Designing a minibinder for the src-1 SH2 domain

The target is the SH2 domain of tyrosine protein-kinase src-1 from Caenorhabditis elegans.

Target sequence: WYAGKIPRNRAERLVLSSHLPKGTFLIREREADTREFALTIRDTDDQRNGGTVKHYKIKRLDHDQGYFITTRRTFRSLQELVRYYSDVPDGLCCQLTFPA

Starting binder: SAERERTYRLYVERYRLISEMLAESAREFRRKGIGDSENMRELKRTVGELRRLVRAGSRDLRRLGRLANKANDLVLKVQRDYGVD

In silico complex, binder last:
């Protein structure tokens, strides 16, 4: 699921690939110098209606103590973040279902 | 109690992080030259209420939690309003 440093429009095409389910996702490095990540999620099953893709900032805690999307839950690693949001959307558009 | 004081401190930290996210969102609206959305206006109001409670030393942990959760949901909507690159 880790796509590295790719532009937003490339991430959208990857998660909208044919035959992938709603909740297909990747994590990418943001293009800016912030050293932040973004979570890109496919929010539709139906490619005929035009794909909907959501992007969320993944922020870093000070002193390399972890990551978060909202302050409701923080994670020590991106892998823990993916595991959590695979079980519950918790404010995201849907659960993470399939790595792009 | 020590437990209640620790829980209060966790909410103060959540408030600080939410305030940073509000400031970041405001910068994104300005950078993109767009006016505040309704979600952004509501986020500002919600953070303002949180700030007042924290400054007052309020130990109403249920209310602090509700406002923090509302602010988190609004931050996600605000990010959609300006568009995360």
């Amino acid at each position: 699921w880790y796509a590295g440093k790719i532009p937003r429009n490339r991430a959208e095409r990857l998660v909208l690939s044919s035959h992938l389910p709603k909740g297909t996702f990747l994590i990418r490095e943001r293009e800016a110098d912030t050293r932040e990540f973004a979570l890109t999620i496919r929010d539709t099953d139906d490619q005929r209606n035009g794909g909907t893709v959501k992007h969320y900032k993944i922020k870093r805690l000070d002193h390399d103590q972890g990551y978060f999307i909202t302050t409701r839950r923080t994670f020590r690693s991106l892998q823990e973040l993916v595991r959590y949001y695979s079980d519950v959307p918790d404010g995201l558009c849907c659960q993470l279902t399939f790595p792009a | 109690s020590a437990e209640r004081e620790r829980t209060y401190r966790l909410y103060v930290e959540r408030y600080r992080l939410i305030s940073e996210m509000l400031a970041e969102s405001a910068r994104e609206f300005r950078r993109k030259g767009i006016g505040d959305s309704e979600n952004m206006r509501e986020l500002k109001r919600t953070v303002g209420e949180l700030r007042r409670l924290v400054r007052a030393g309020s130990r109403d942990l249920r209310r602090l939690g509700r406002l923090a959760n509302k602010a988190n949901d609004l931050v996600l909507k605000v990010q959609r309003d300006y568009g995360v690159d």

Every structure and outcome here reflects a computational prediction of the interface rather than an experimental measurement.

1. What does Val84Ala do in the binder's tail? This variant is predicted to bind far worse than the starting design, which remains the current lead. Alanine keeps the backbone hydrogen bond to target Arg8 but loses valine's contact with target His55 and Lys57. Binder Tyr82 and Asp85 also lose hydrogen bonds, suggesting that valine helps seat the whole tail.

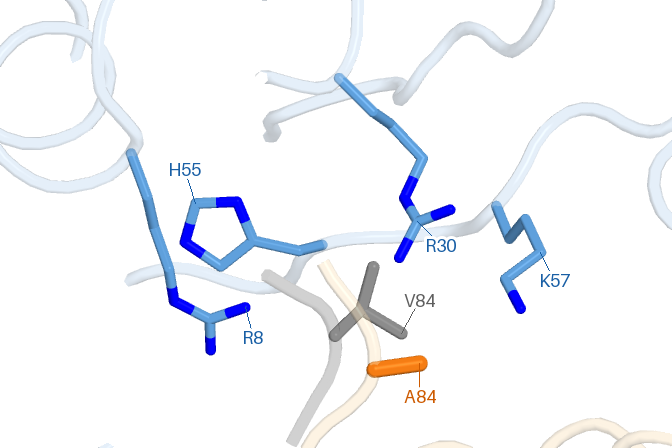
Val84Ala, with the old side chain in gray, the new one in orange, and target Arg8, Arg30, His55 and Lys57 in blue. Dashes in these pictures mark polar contacts in a single prediction; the discussion ignores those that don't recur across predictions.

2. How does Glu24Arg fare in the binder's first helix? Predicted binding is sharply reduced. Glutamate forms salt bridges with target Lys57 and Lys59, and arginine would probably repel both. The variant has no reliable modelled position, so its contacts are unknown.

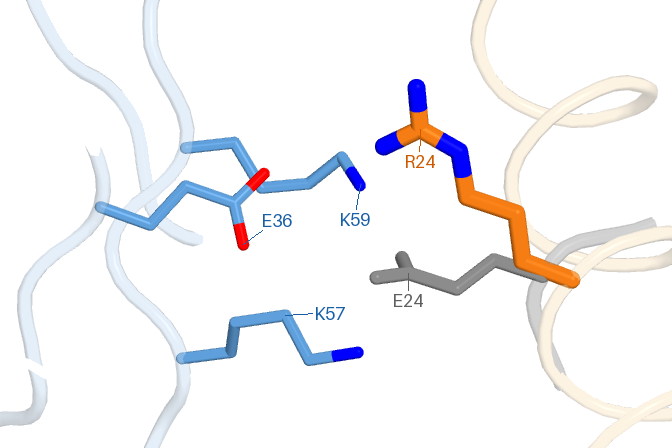
Glu24Arg with target Glu36, Lys57 and Lys59.

3. What about Val84Pro in the tail? It is inferior by the score. Like valine, proline rests against target His55 and Lys57 and bonds through its backbone to target Arg8, and binder Gly83 even adds a bond to that arginine. These contacts do not explain the decline.

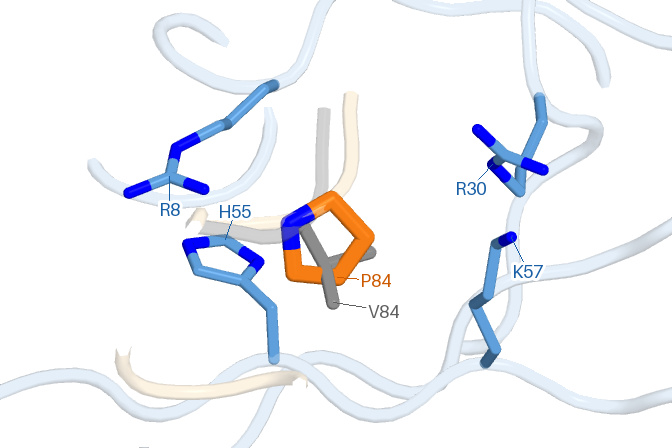
Val84Pro with target Arg8, Arg30, His55 and Lys57.

4. What happens when Glu24Leu puts a nonpolar side chain on the first helix? The predicted effect is strongly negative, and no dependable arrangement of the complex emerges. Leucine cannot form glutamate's salt bridges to target Lys57 and Lys59. Together with the arginine variant, this suggests that losing the acid is costly even without added repulsion.

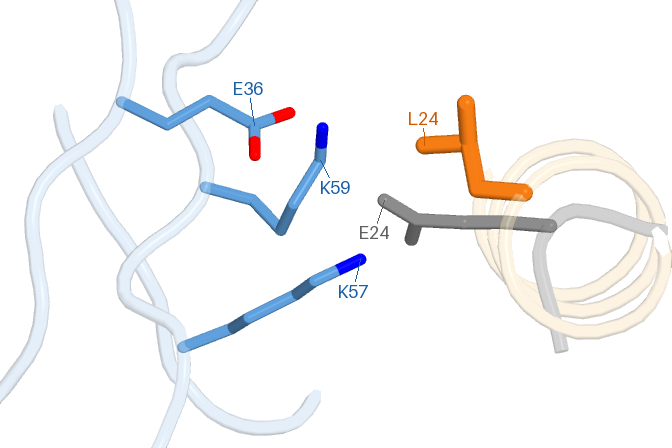
Glu24Leu with target Glu36, Lys57 and Lys59.

5. One helical turn along, what does Glu28Lys do? The variant is predicted to bind much worse. Glutamate only grazes target Lys57, whereas lysine brings a positive charge near target Arg30. Repulsion may be responsible, though the binder's tail also shifts its contacts, losing backbone bonds to target Arg8 and Arg28 while gaining a salt bridge to the former.

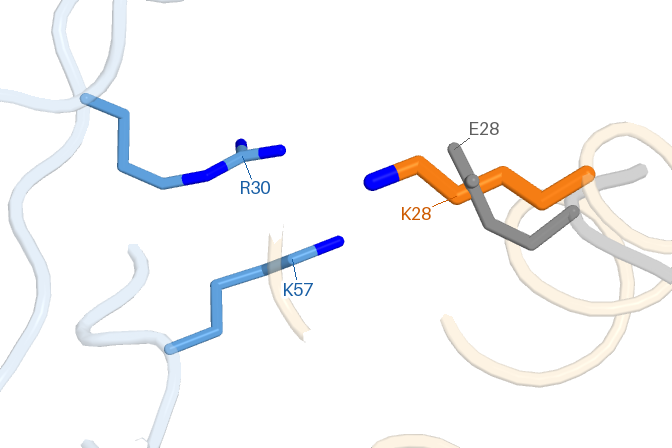
Glu28Lys with target Arg30 and Lys57.

6. How does Arg14Asp, earlier in the same helix, compare? It is far inferior by the score, and its placement on the target is uncertain. The original arginine lies against target Thr71 and Arg72 and hydrogen-bonds to the threonine's side chain and backbone. Aspartate probably lacks the reach and the hydrogen-bond donors to replace it.

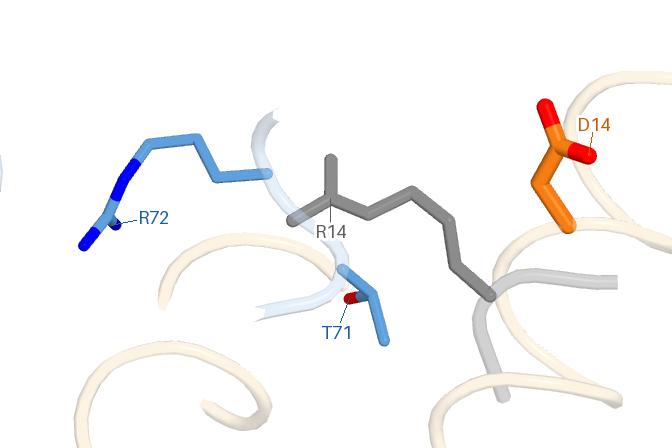
Arg14Asp, with the variant laid onto the earlier design's pose, beside target Thr71 and Arg72.

7. What follows from Gly83Tyr in the binder's tail? Predicted binding is greatly reduced. Glycine makes only glancing contact with target Arg8, and the tyrosine variant cannot be placed with confidence. The ring may crowd this site, or the tail may need a backbone shape that glycine adopts more easily.

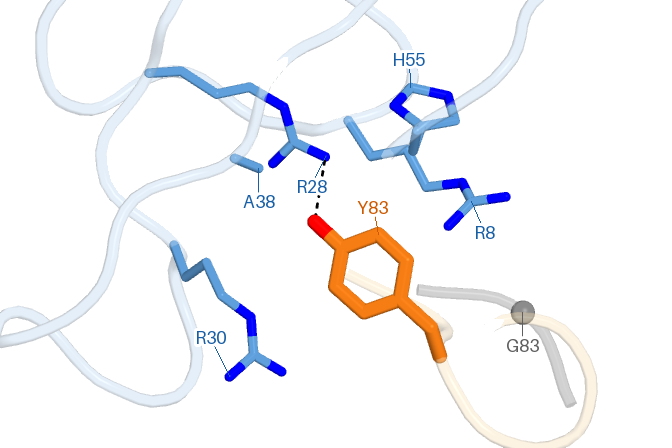
Gly83Tyr with target Arg8, Arg28, Arg30, Ala38 and His55.

8. In the binder's third helix, what is the effect of Asn72Leu? The predicted effect is large and negative. Asparagine hydrogen-bonds to the backbone and side chain of target Thr71, while leucine merely touches target Thr70 and Arg72. Binder Arg14 also loses contacts with Thr71, so this target loop appears to need a polar partner.

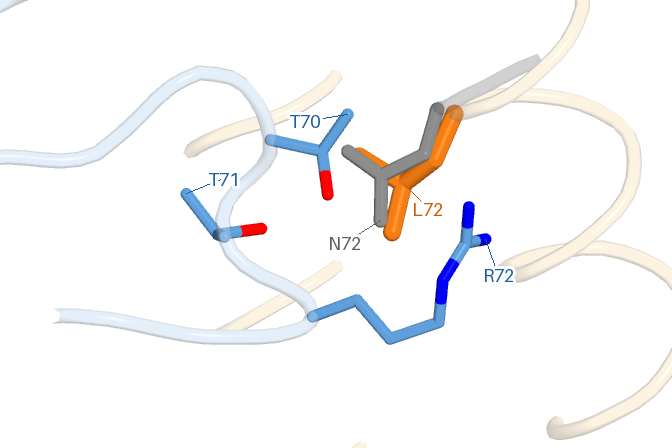
Asn72Leu with target Thr70, Thr71 and Arg72.

9. Does Val84Asp suit a tail that sits among target arginines? This variant is predicted to bind far worse. Aspartate only brushes target Arg8 and Arg30, giving up valine's backbone bond and its fit against target His55 and Lys57. Nonpolar contact seems to matter more here than complementary charge.

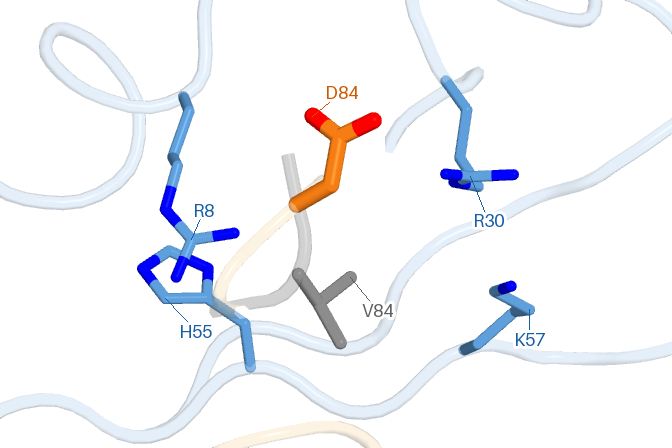
Val84Asp with target Arg8, Arg30, His55 and Lys57.

10. What does Ala26Val change in the first helix? Predicted binding is improved, and this variant becomes the current lead. Neither side chain touches the target consistently, and the only new interaction brings binder Arg14 near the like-charged target Arg72. The contacts leave the gain unexplained.

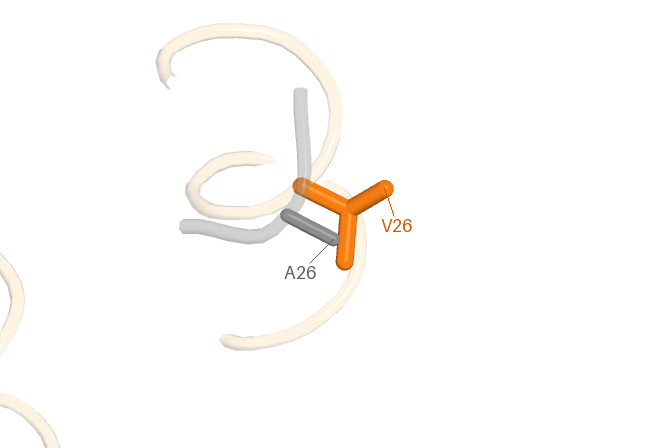
Ala26Val, with no target residue close enough to be drawn.

11. With Val26 in place, how does Arg80Gln fare in the third helix? It is superior by the score and joins the current lead. Arginine lies against target Lys54. Glutamine keeps that contact, reaches target Tyr56 and hydrogen-bonds to the backbone of target His55. Binder Gln79 also gains a bond to the backbone of target Lys57. A neutral amide plausibly suits this lysine-bearing strand better than another positive charge.

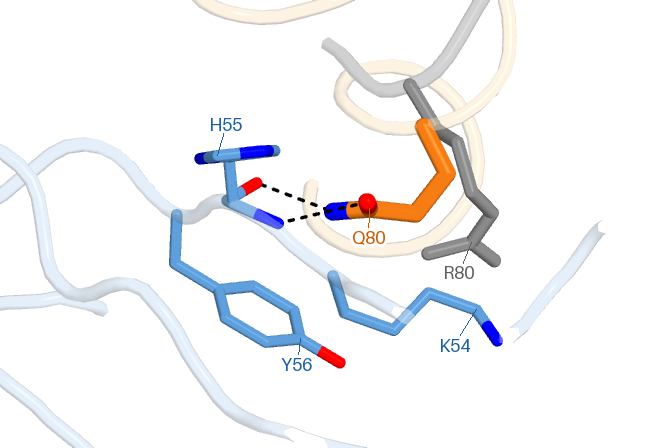
Arg80Gln with target Lys54, His55 and Tyr56.

12. What if that position turns aromatic, with Gln80Tyr? The variant is predicted to bind much worse than the current lead, so glutamine stays. Tyrosine still meets target Lys54 but loses the contact with target Tyr56 and the bond to target His55. That backbone bond, which arginine also lacks, may be what distinguishes glutamine.

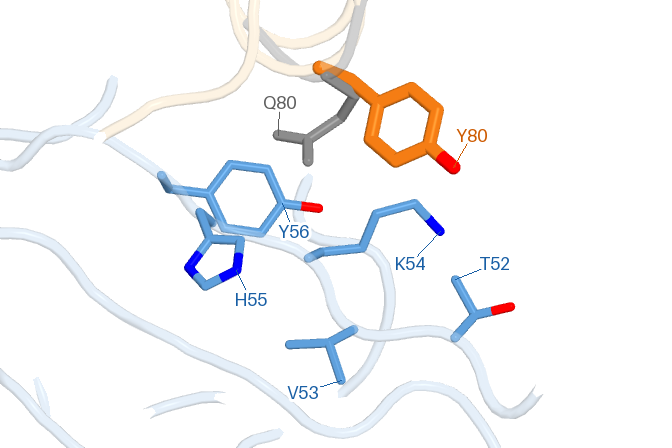
Gln80Tyr with target Thr52, Val53, Lys54, His55 and Tyr56.

13. How does Glu28Lys behave now that the binder carries Val26 and Gln80? Predicted binding is reduced, though less severely than before. Lysine again replaces a marginal contact with target Lys57 and approaches target Arg30, while binder Val84 trades backbone bonds to target Arg8 and Arg28 for one to Arg30. Both results are consistent with charge repulsion.

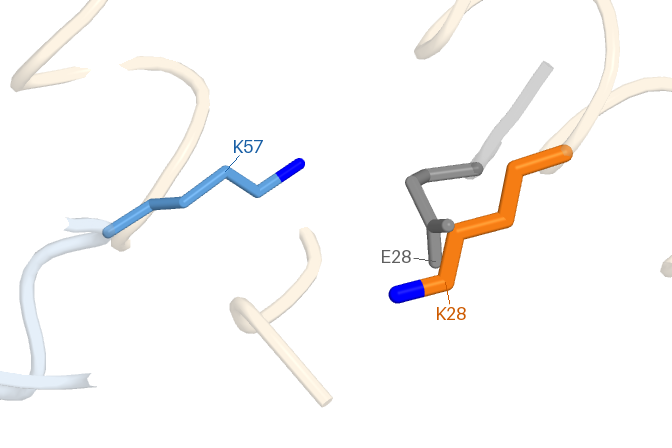
Glu28Lys with target Lys57.

14. What does Gln79Leu do in the third helix? Predicted binding is essentially unchanged, and the current lead keeps glutamine. Leucine gives up the bond to the backbone of target Lys57 but still leans on that residue and also reaches target Tyr56. The added nonpolar contact may offset the lost bond.

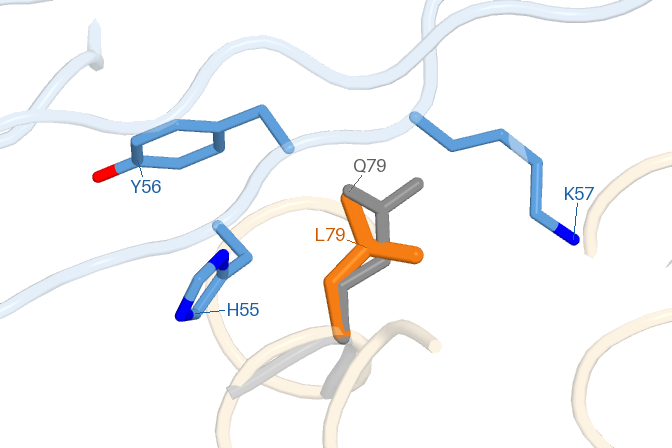
Gln79Leu with target His55, Tyr56 and Lys57.

15. What comes of swapping amide for acid with Asn72Asp? The predicted effect is positive, and the edit is carried into the current lead. Aspartate preserves asparagine's contacts with target Thr70 and Thr71, hydrogen bonds included, and adds a bond to the backbone of target Arg72. Both carboxylate oxygens can accept hydrogen bonds, which probably suits this loop's backbone NH groups.

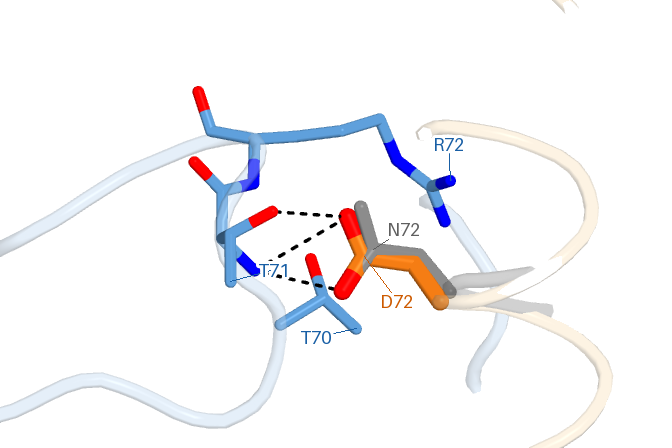
Asn72Asp with target Thr70, Thr71 and Arg72.

16. How does Arg14His fare in the first helix? It is predicted to bind worse, so arginine stays. Histidine makes no lasting contact with the target, whereas arginine bonds to target Thr71 and lies against target Arg72. Binder Leu17 loses its contacts too, although residues farther along the helix gain some. As with aspartate, a shorter reach is a plausible cause.

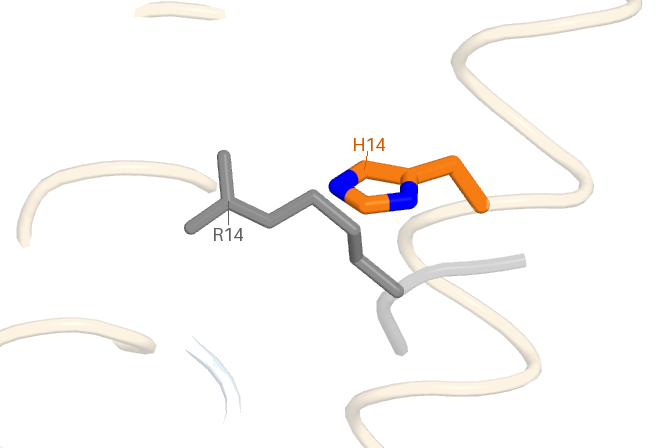
Arg14His, with the old binder laid onto the new pose and no target residue close enough to be drawn.

The best design overall combines Ala26Val, Arg80Gln and Asn72Asp. It is predicted to bind far better than the start, with a confidently modelled interface.

Final binder: SAERERTYRLYVERYRLISEMLAESVREFRRKGIGDSENMRELKRTVGELRRLVRAGSRDLRRLGRLANKADDLVLKVQQDYGVD

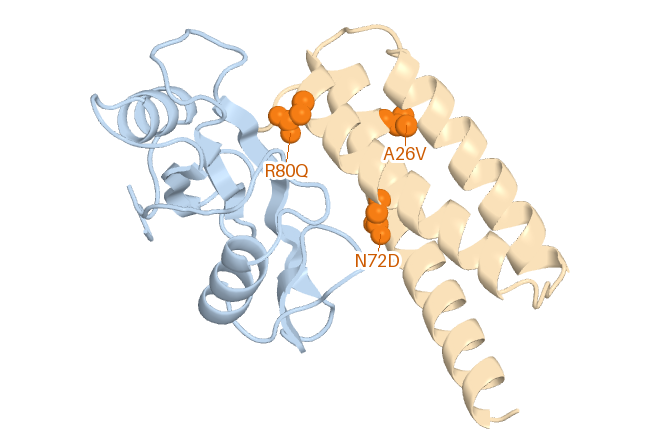
The whole final complex, with the target in pale blue, the binder in pale orange, and side chains that differ from the start as orange spheres.

So what does this target want from a binder? At the target loop from Thr70 to Arg72, the predictions favor hydrogen-bonding partners: a long arginine at binder position 14 and a short acceptor, preferably aspartate, at 72. Along the target strand from Lys54 to Lys59, they favor glutamate at binder position 24 for salt bridges and glutamine at 80 to bond with the backbone. Binder position 79 accepts glutamine or leucine.

In the binder's tail, the predictions favor glycine at 83 and valine at 84, with the tail's backbone bonding to target Arg8 and Arg28. Valine is also preferred to alanine at binder position 26, for unclear reasons. Binder Leu17, Met21 and Leu76 supply nonpolar contact, and binder Asp73 forms a salt bridge with target Arg72, though no variant tests these positions.

The predictions argue against positive charge at binder positions 24 and 28, leucine at 24 or 72, shorter side chains at 14, and tyrosine at 80 or 83. At 84, they disfavor proline and, more strongly, alanine and aspartate, even with target arginines close by.